# A nanobody against a HEAT repeat protein

The starting design was a 125-residue nanobody (VHH) that sat across helices and adjoining loops of a HEAT repeat domain-containing protein from Scytonema sp. UIC 10036. Nothing was measured: all structures and outcomes here are computed predictions.

Target sequence: MRAEVVQELARSFKDDPDTLTILKANTNADDWKVRVVALRELARGFKDDPDTFTILKDYAKCNDSNIQKVALRELARGFKNDPDILNILKACASSDDSKVQKAALRELARGFKIDIQKDKELLKEIRQL

Starting design: QVQLVESGGGSVQAGGSLRLSCAASGNTKSILAMGWFRQGPGKEREGVASIGVYAGSKYYTDSVKGRFTISQDNAKNTIYLQMNSLKPEDTAMYFCAGARTARPYLTNVDEVDYWGRGTQVTVSS

Numbering is sequential along each chain, with no antibody scheme applied. In the binder's CDR2, Y54, A55, G56 and S57 all made backbone hydrogen bonds to target D58. In CDR3, R103 formed a salt bridge with target D30, while P104 and Y105 together covered target N28, D58 and Y59. CDR1 met the target through L32.

## CDR3 and CDR1 around target Y59 and N63

Round 1 introduced A102M/Y105K into CDR3. A102 had grazed target Y59 and C62 to D64, and Y105 had rested against target N28 and Y59. The predicted interaction suffered greatly, and no reliable pose emerged. Losing the aromatic ring may have mattered, but neither mutation was tested alone.

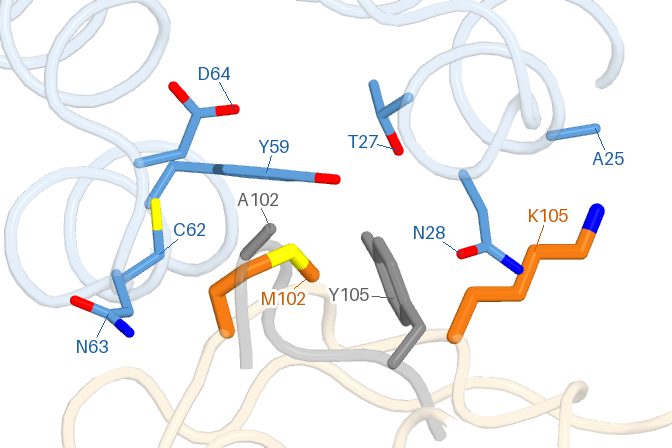
A102M/Y105K overlaid on the earlier pose near target N28 and Y59, with old side chains gray, new ones orange and target residues blue. Each close-up shows one of several predicted models, with close polar atoms joined by dashes; the description keeps to bonds found in a majority of the models.

Round 2 tried L32N, replacing a leucine that lay against target C62 and N63. The variant was a stronger predicted binder and became the running best. N32 only brushed target K61 and C62, so a polar side chain may suit this edge of the interface.

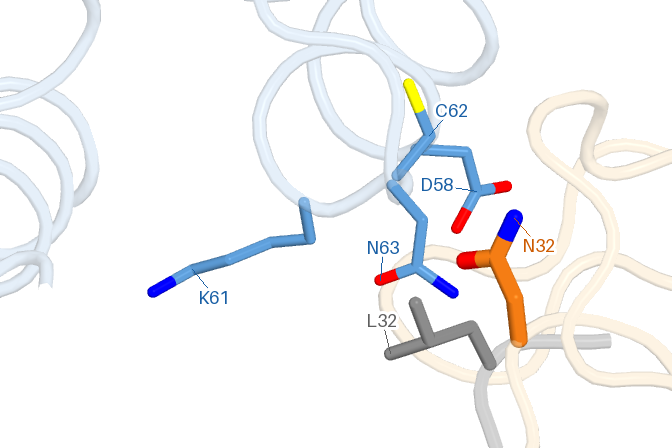
L32N beside target K61, C62 and N63.

Round 3 added S30T/Y105F. S30 had skimmed target N63, and Y105 now leaned only on target N28. With both mutations in place, the binder was predicted to outbind the running best, and both were kept. T30 made no lasting contact, while F105 reached target N28 and Y59. Better ring packing was a plausible cause, though the pair was never separated.

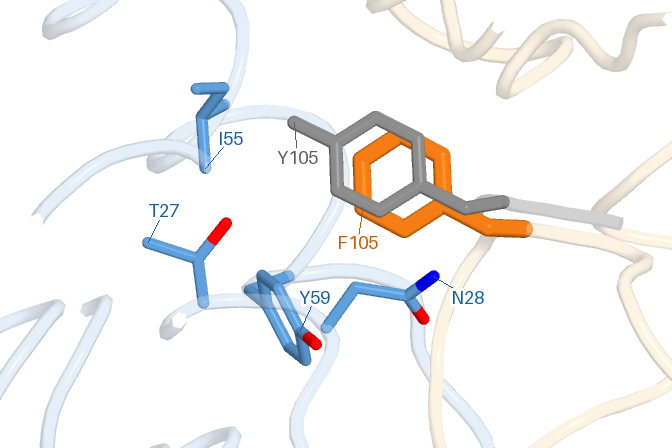
Y105F beside target N28 and Y59.

## CDR2 and CDR3 between target D58 and N28

Round 4 tested S57R/F105H. S57 had nestled against target T54, I55 and D58, hydrogen bonding to the last, and F105 had covered target N28 and Y59. The computed effect was highly unfavorable for binding, leaving no dependable pose. Arginine may have crowded the serine's site, or histidine may have been too polar.

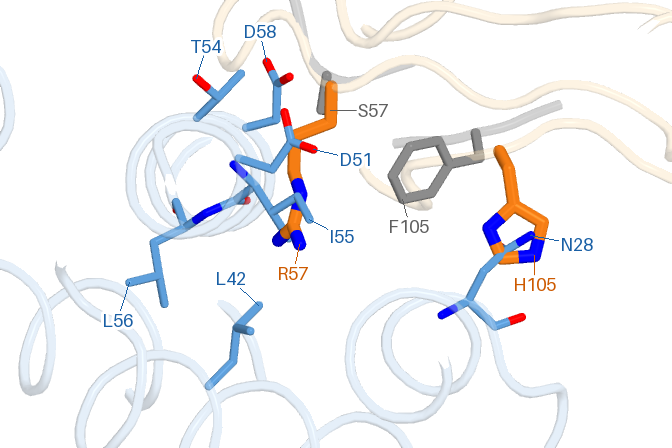
S57R/F105H overlaid on the earlier pose near target N28, I55 and D58.

Round 5 made T107N, at a CDR3 residue in light contact with target N28. The modelled interaction deteriorated sharply, and the binder could not be placed with confidence. So faint a contact did not explain the loss.

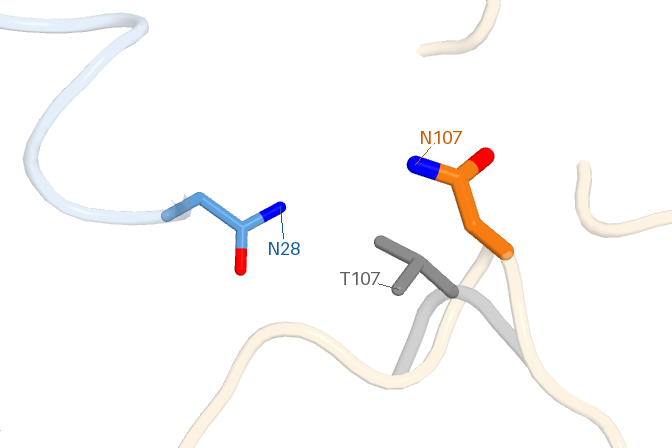
T107N overlaid on the earlier pose near target N28.

Round 6 combined S57H/R103D. S57 had hydrogen bonded to target D58, while R103 had paired with target D30, bonded to the target N28 backbone and lain close to target R35. The variant was a far weaker predicted binder, without a credible pose. Aspartate would be expected to repel D30, although histidine's bulk could also have contributed.

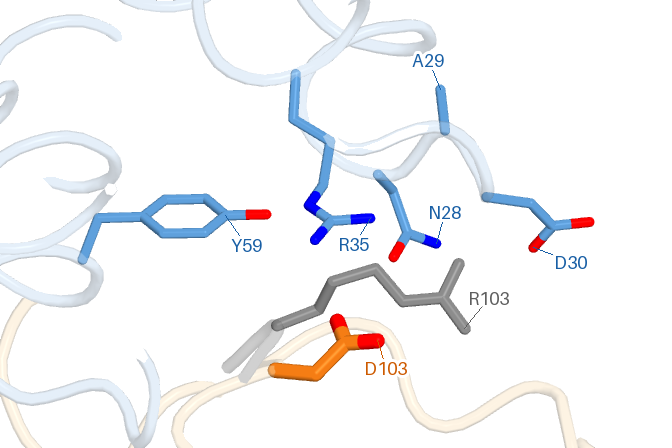
R103D overlaid on the earlier pose near target N28, D30 and R35.

Round 7 brought K29S/P104I. K29 had no regular target partner, and P104 had sat on target D58 and Y59. So modified, the binder outperformed the running best in the prediction and replaced it. S29 stayed uninvolved, while I104 kept proline's contacts and added target I55. Binder S57 traded packing against target T54 and D58 for hydrogen bonds to the target backbone at T54 and I55. Wider hydrophobic coverage may have helped, though P104I was not isolated.

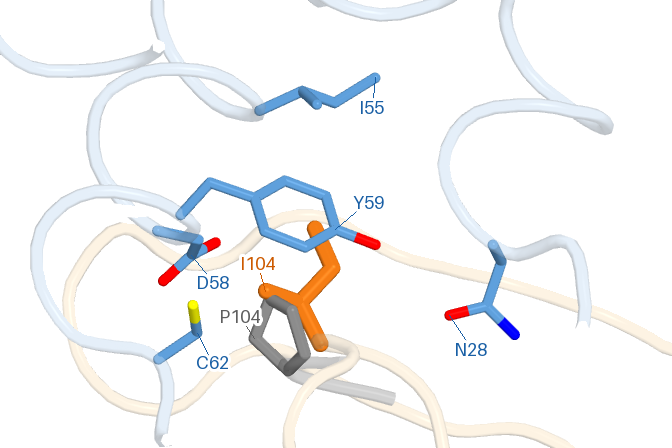
P104I beside target I55, D58 and Y59.

## CDR3 beside target D64

Round 8 tried A102G, removing a methyl group that rested on target D64. The effect on predicted binding was strongly unfavorable. The pose moved, leaving G102 faintly touching target T54 and K57. Binder R100 and T101 lost their hold on target N63, and R103 lost its hydrogen bond to target N28. Glycine may have loosened the loop in this sequence context.

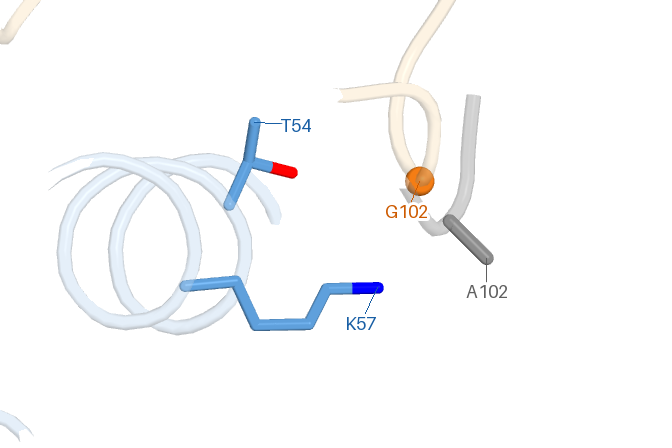
A102G near target T54 and K57, with the old binder overlaid on the new pose.

Round 9 changed the same alanine, still against target D64, through A102S. The computed interaction suffered badly, with no trustworthy pose. The added hydroxyl may have fitted poorly there.

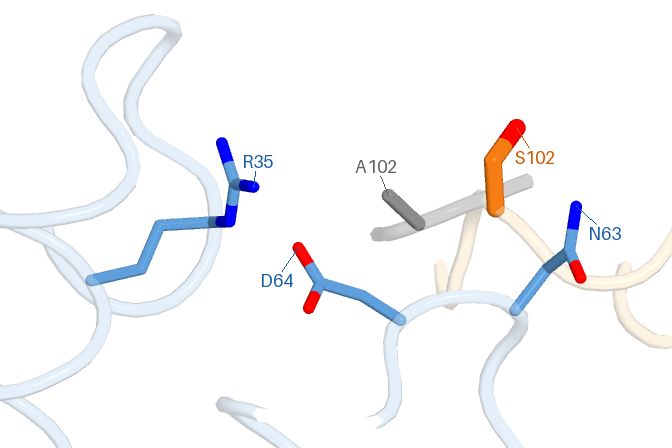
A102S overlaid on the earlier pose near target R35, N63 and D64.

Round 10 paired A102G/E111Q. A102 again started against target D64, and E111 had no consistent target contact. This variant was a stronger predicted binder and became the running best. G102 lightly touched target R35, Y59, C62 to D64 and I67, and Q111 grazed target N28. Since A102G alone had fared badly, E111Q made the difference in the glycine background. Those faint contacts did not explain why, but removing a negative charge may have eased repulsion from the site's aspartates or altered the loop's shape.

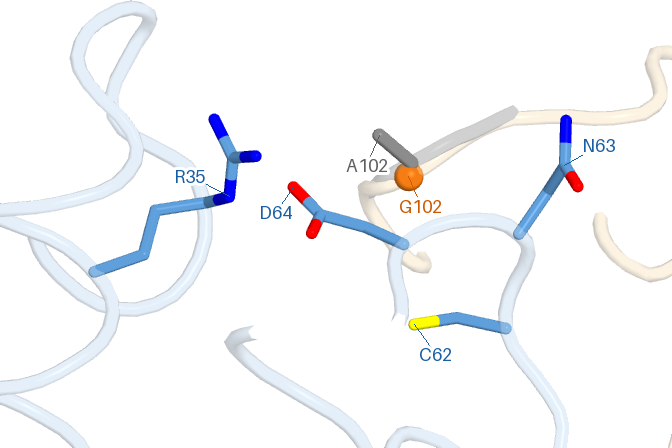
A102G beside target R35, C62, N63 and D64.

Round 11 tested G102S/F105V. G102 had skimmed the surface around target D64, and F105 had met target N28 through packing and a backbone hydrogen bond. With these mutations, the binder was predicted to underperform the running best. S102 settled against target D64 and V105 kept both links to N28, but binder S57 lost its hydrogen bonds to the target backbone, packing against target T54 instead. Either mutation may have nudged CDR2 from a distance.

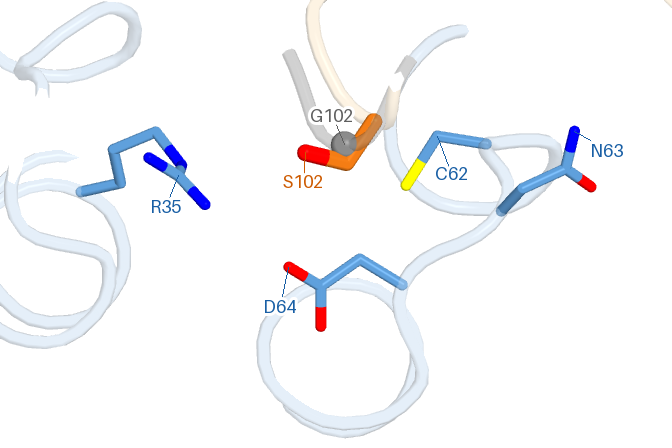
G102S beside target R35, N63 and D64.

## The target helix carrying D58

Round 12 made G52N in CDR2, where glycine had just reached target D58. The modelled effect was very unfavorable for binding, and the pose became uncertain. There may have been no room for a side chain beside the hydrogen bonds to D58.

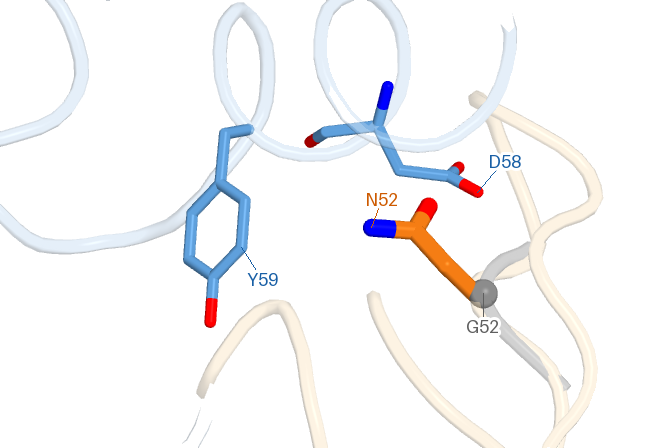
G52N overlaid on the earlier pose near target D58 and Y59.

Round 13 tried G52A/Y54E. G52 had bordered target D58, and Y54 had lain across target K57, K61 and I88. The predicted interaction weakened severely, with no reliable placement. Glutamate might attract lysines, but lacks a ring to cover their nonpolar stems. Crowding by alanine was another possible cause.

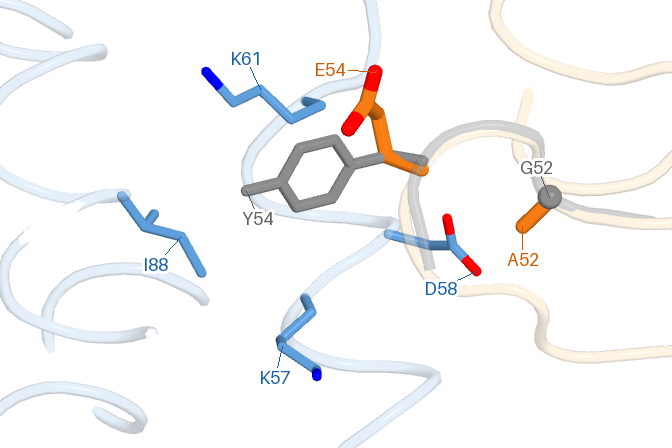
G52A/Y54E overlaid on the earlier pose near target K57, D58, K61 and I88.

Round 14 applied I104G to the side chain spanning target I55, D58 and Y59. The variant was a much weaker binder in the model. G104 made a backbone hydrogen bond to target Y59, but the packing and the backbone bond to target N28 were gone. Binder A55 also lost target T54, and S57 lost its bonds to the target backbone. The isoleucine probably helped seat both loops.

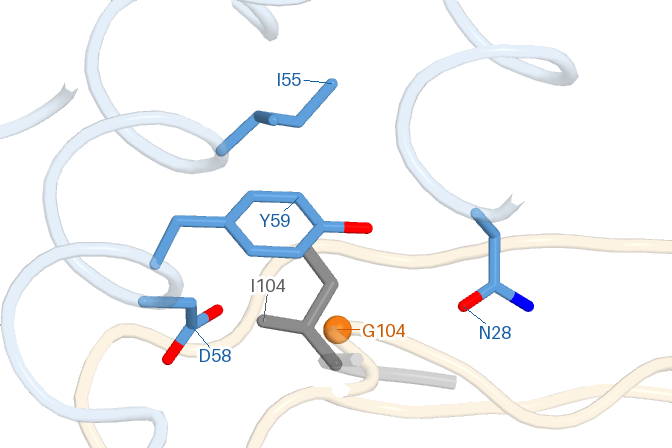
I104G beside target N28, I55, D58 and Y59.

Round 15 combined Y54D/I104Y. Y54 had covered target K57, K61 and I88, and I104 had covered target I55, D58 and Y59. With both replaced, the binder was predicted to fall far short of the running best and found no convincing pose. Aspartate may have offered too little surface, or tyrosine too much bulk.

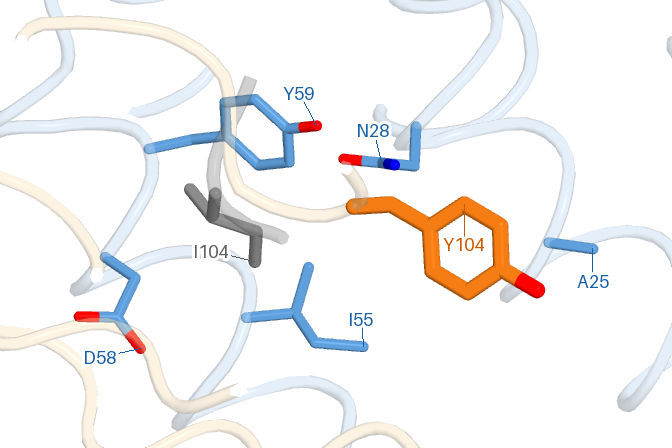
I104Y overlaid on the earlier pose near target I55, D58 and Y59.

Round 16 tested A55L/S57Y. A55 had fitted against target T54, K57 and D58, and S57 had hydrogen bonded to target T54, I55 and D58. The computed effect on binding was heavily unfavorable, with no well-defined pose. One or both side chains were probably too large for so close an approach.

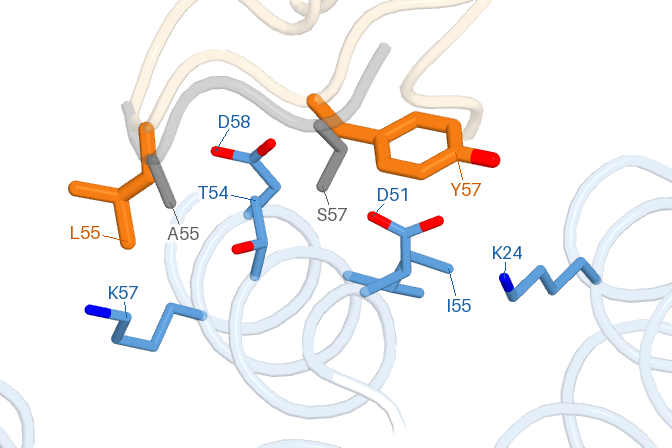
A55L/S57Y beside target T54, I55, K57 and D58.

## The whole interface

The best design came from round 10 and carried K29S/S30T/L32N/A102G/P104I/Y105F/E111Q. It was predicted to bind far better than the start, with a confidently modelled interface.

Final design: QVQLVESGGGSVQAGGSLRLSCAASGNTSTINAMGWFRQGPGKEREGVASIGVYAGSKYYTDSVKGRFTISQDNAKNTIYLQMNSLKPEDTAMYFCAGARTGRIFLTNVDQVDYWGRGTQVTVSS

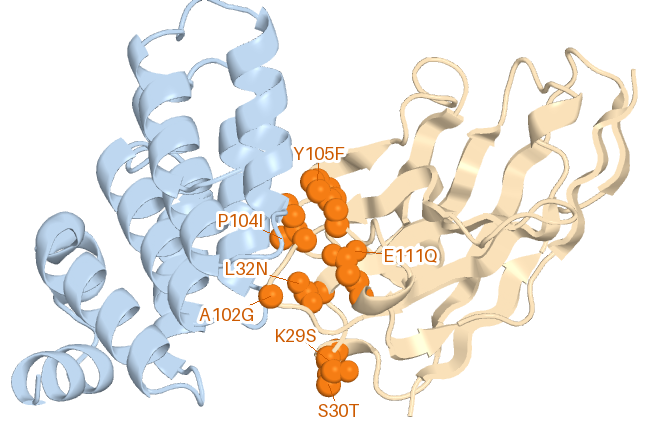
The final complex, with the target pale blue, the binder pale orange and side chains that differ from the start as orange spheres.

The predictions favored a compact CDR2 whose backbone, from Y54 to S57, hydrogen bonded to target D58. That meant glycine at binder position 52, tyrosine at 54 over target K57, K61 and I88, and small residues at 55 to 57, ending in a hydrogen-bonding serine.

In CDR3, they favored arginine at 103 for target D30, a branched hydrophobic residue at 104 for target I55 and Y59, and phenylalanine at 105 against target N28, with the T101 backbone bonded to target N63. Glycine at 102 was favored only alongside Q111.

The changes to avoid, on these predictions, were asparagine at binder position 52 or 107, serine at 102 and glycine at 104. Bulk at 55 or 57, acidic residues at 54 or 103, and lysine, histidine or valine at 105 also looked unfavorable, although each was tested only as part of a pair.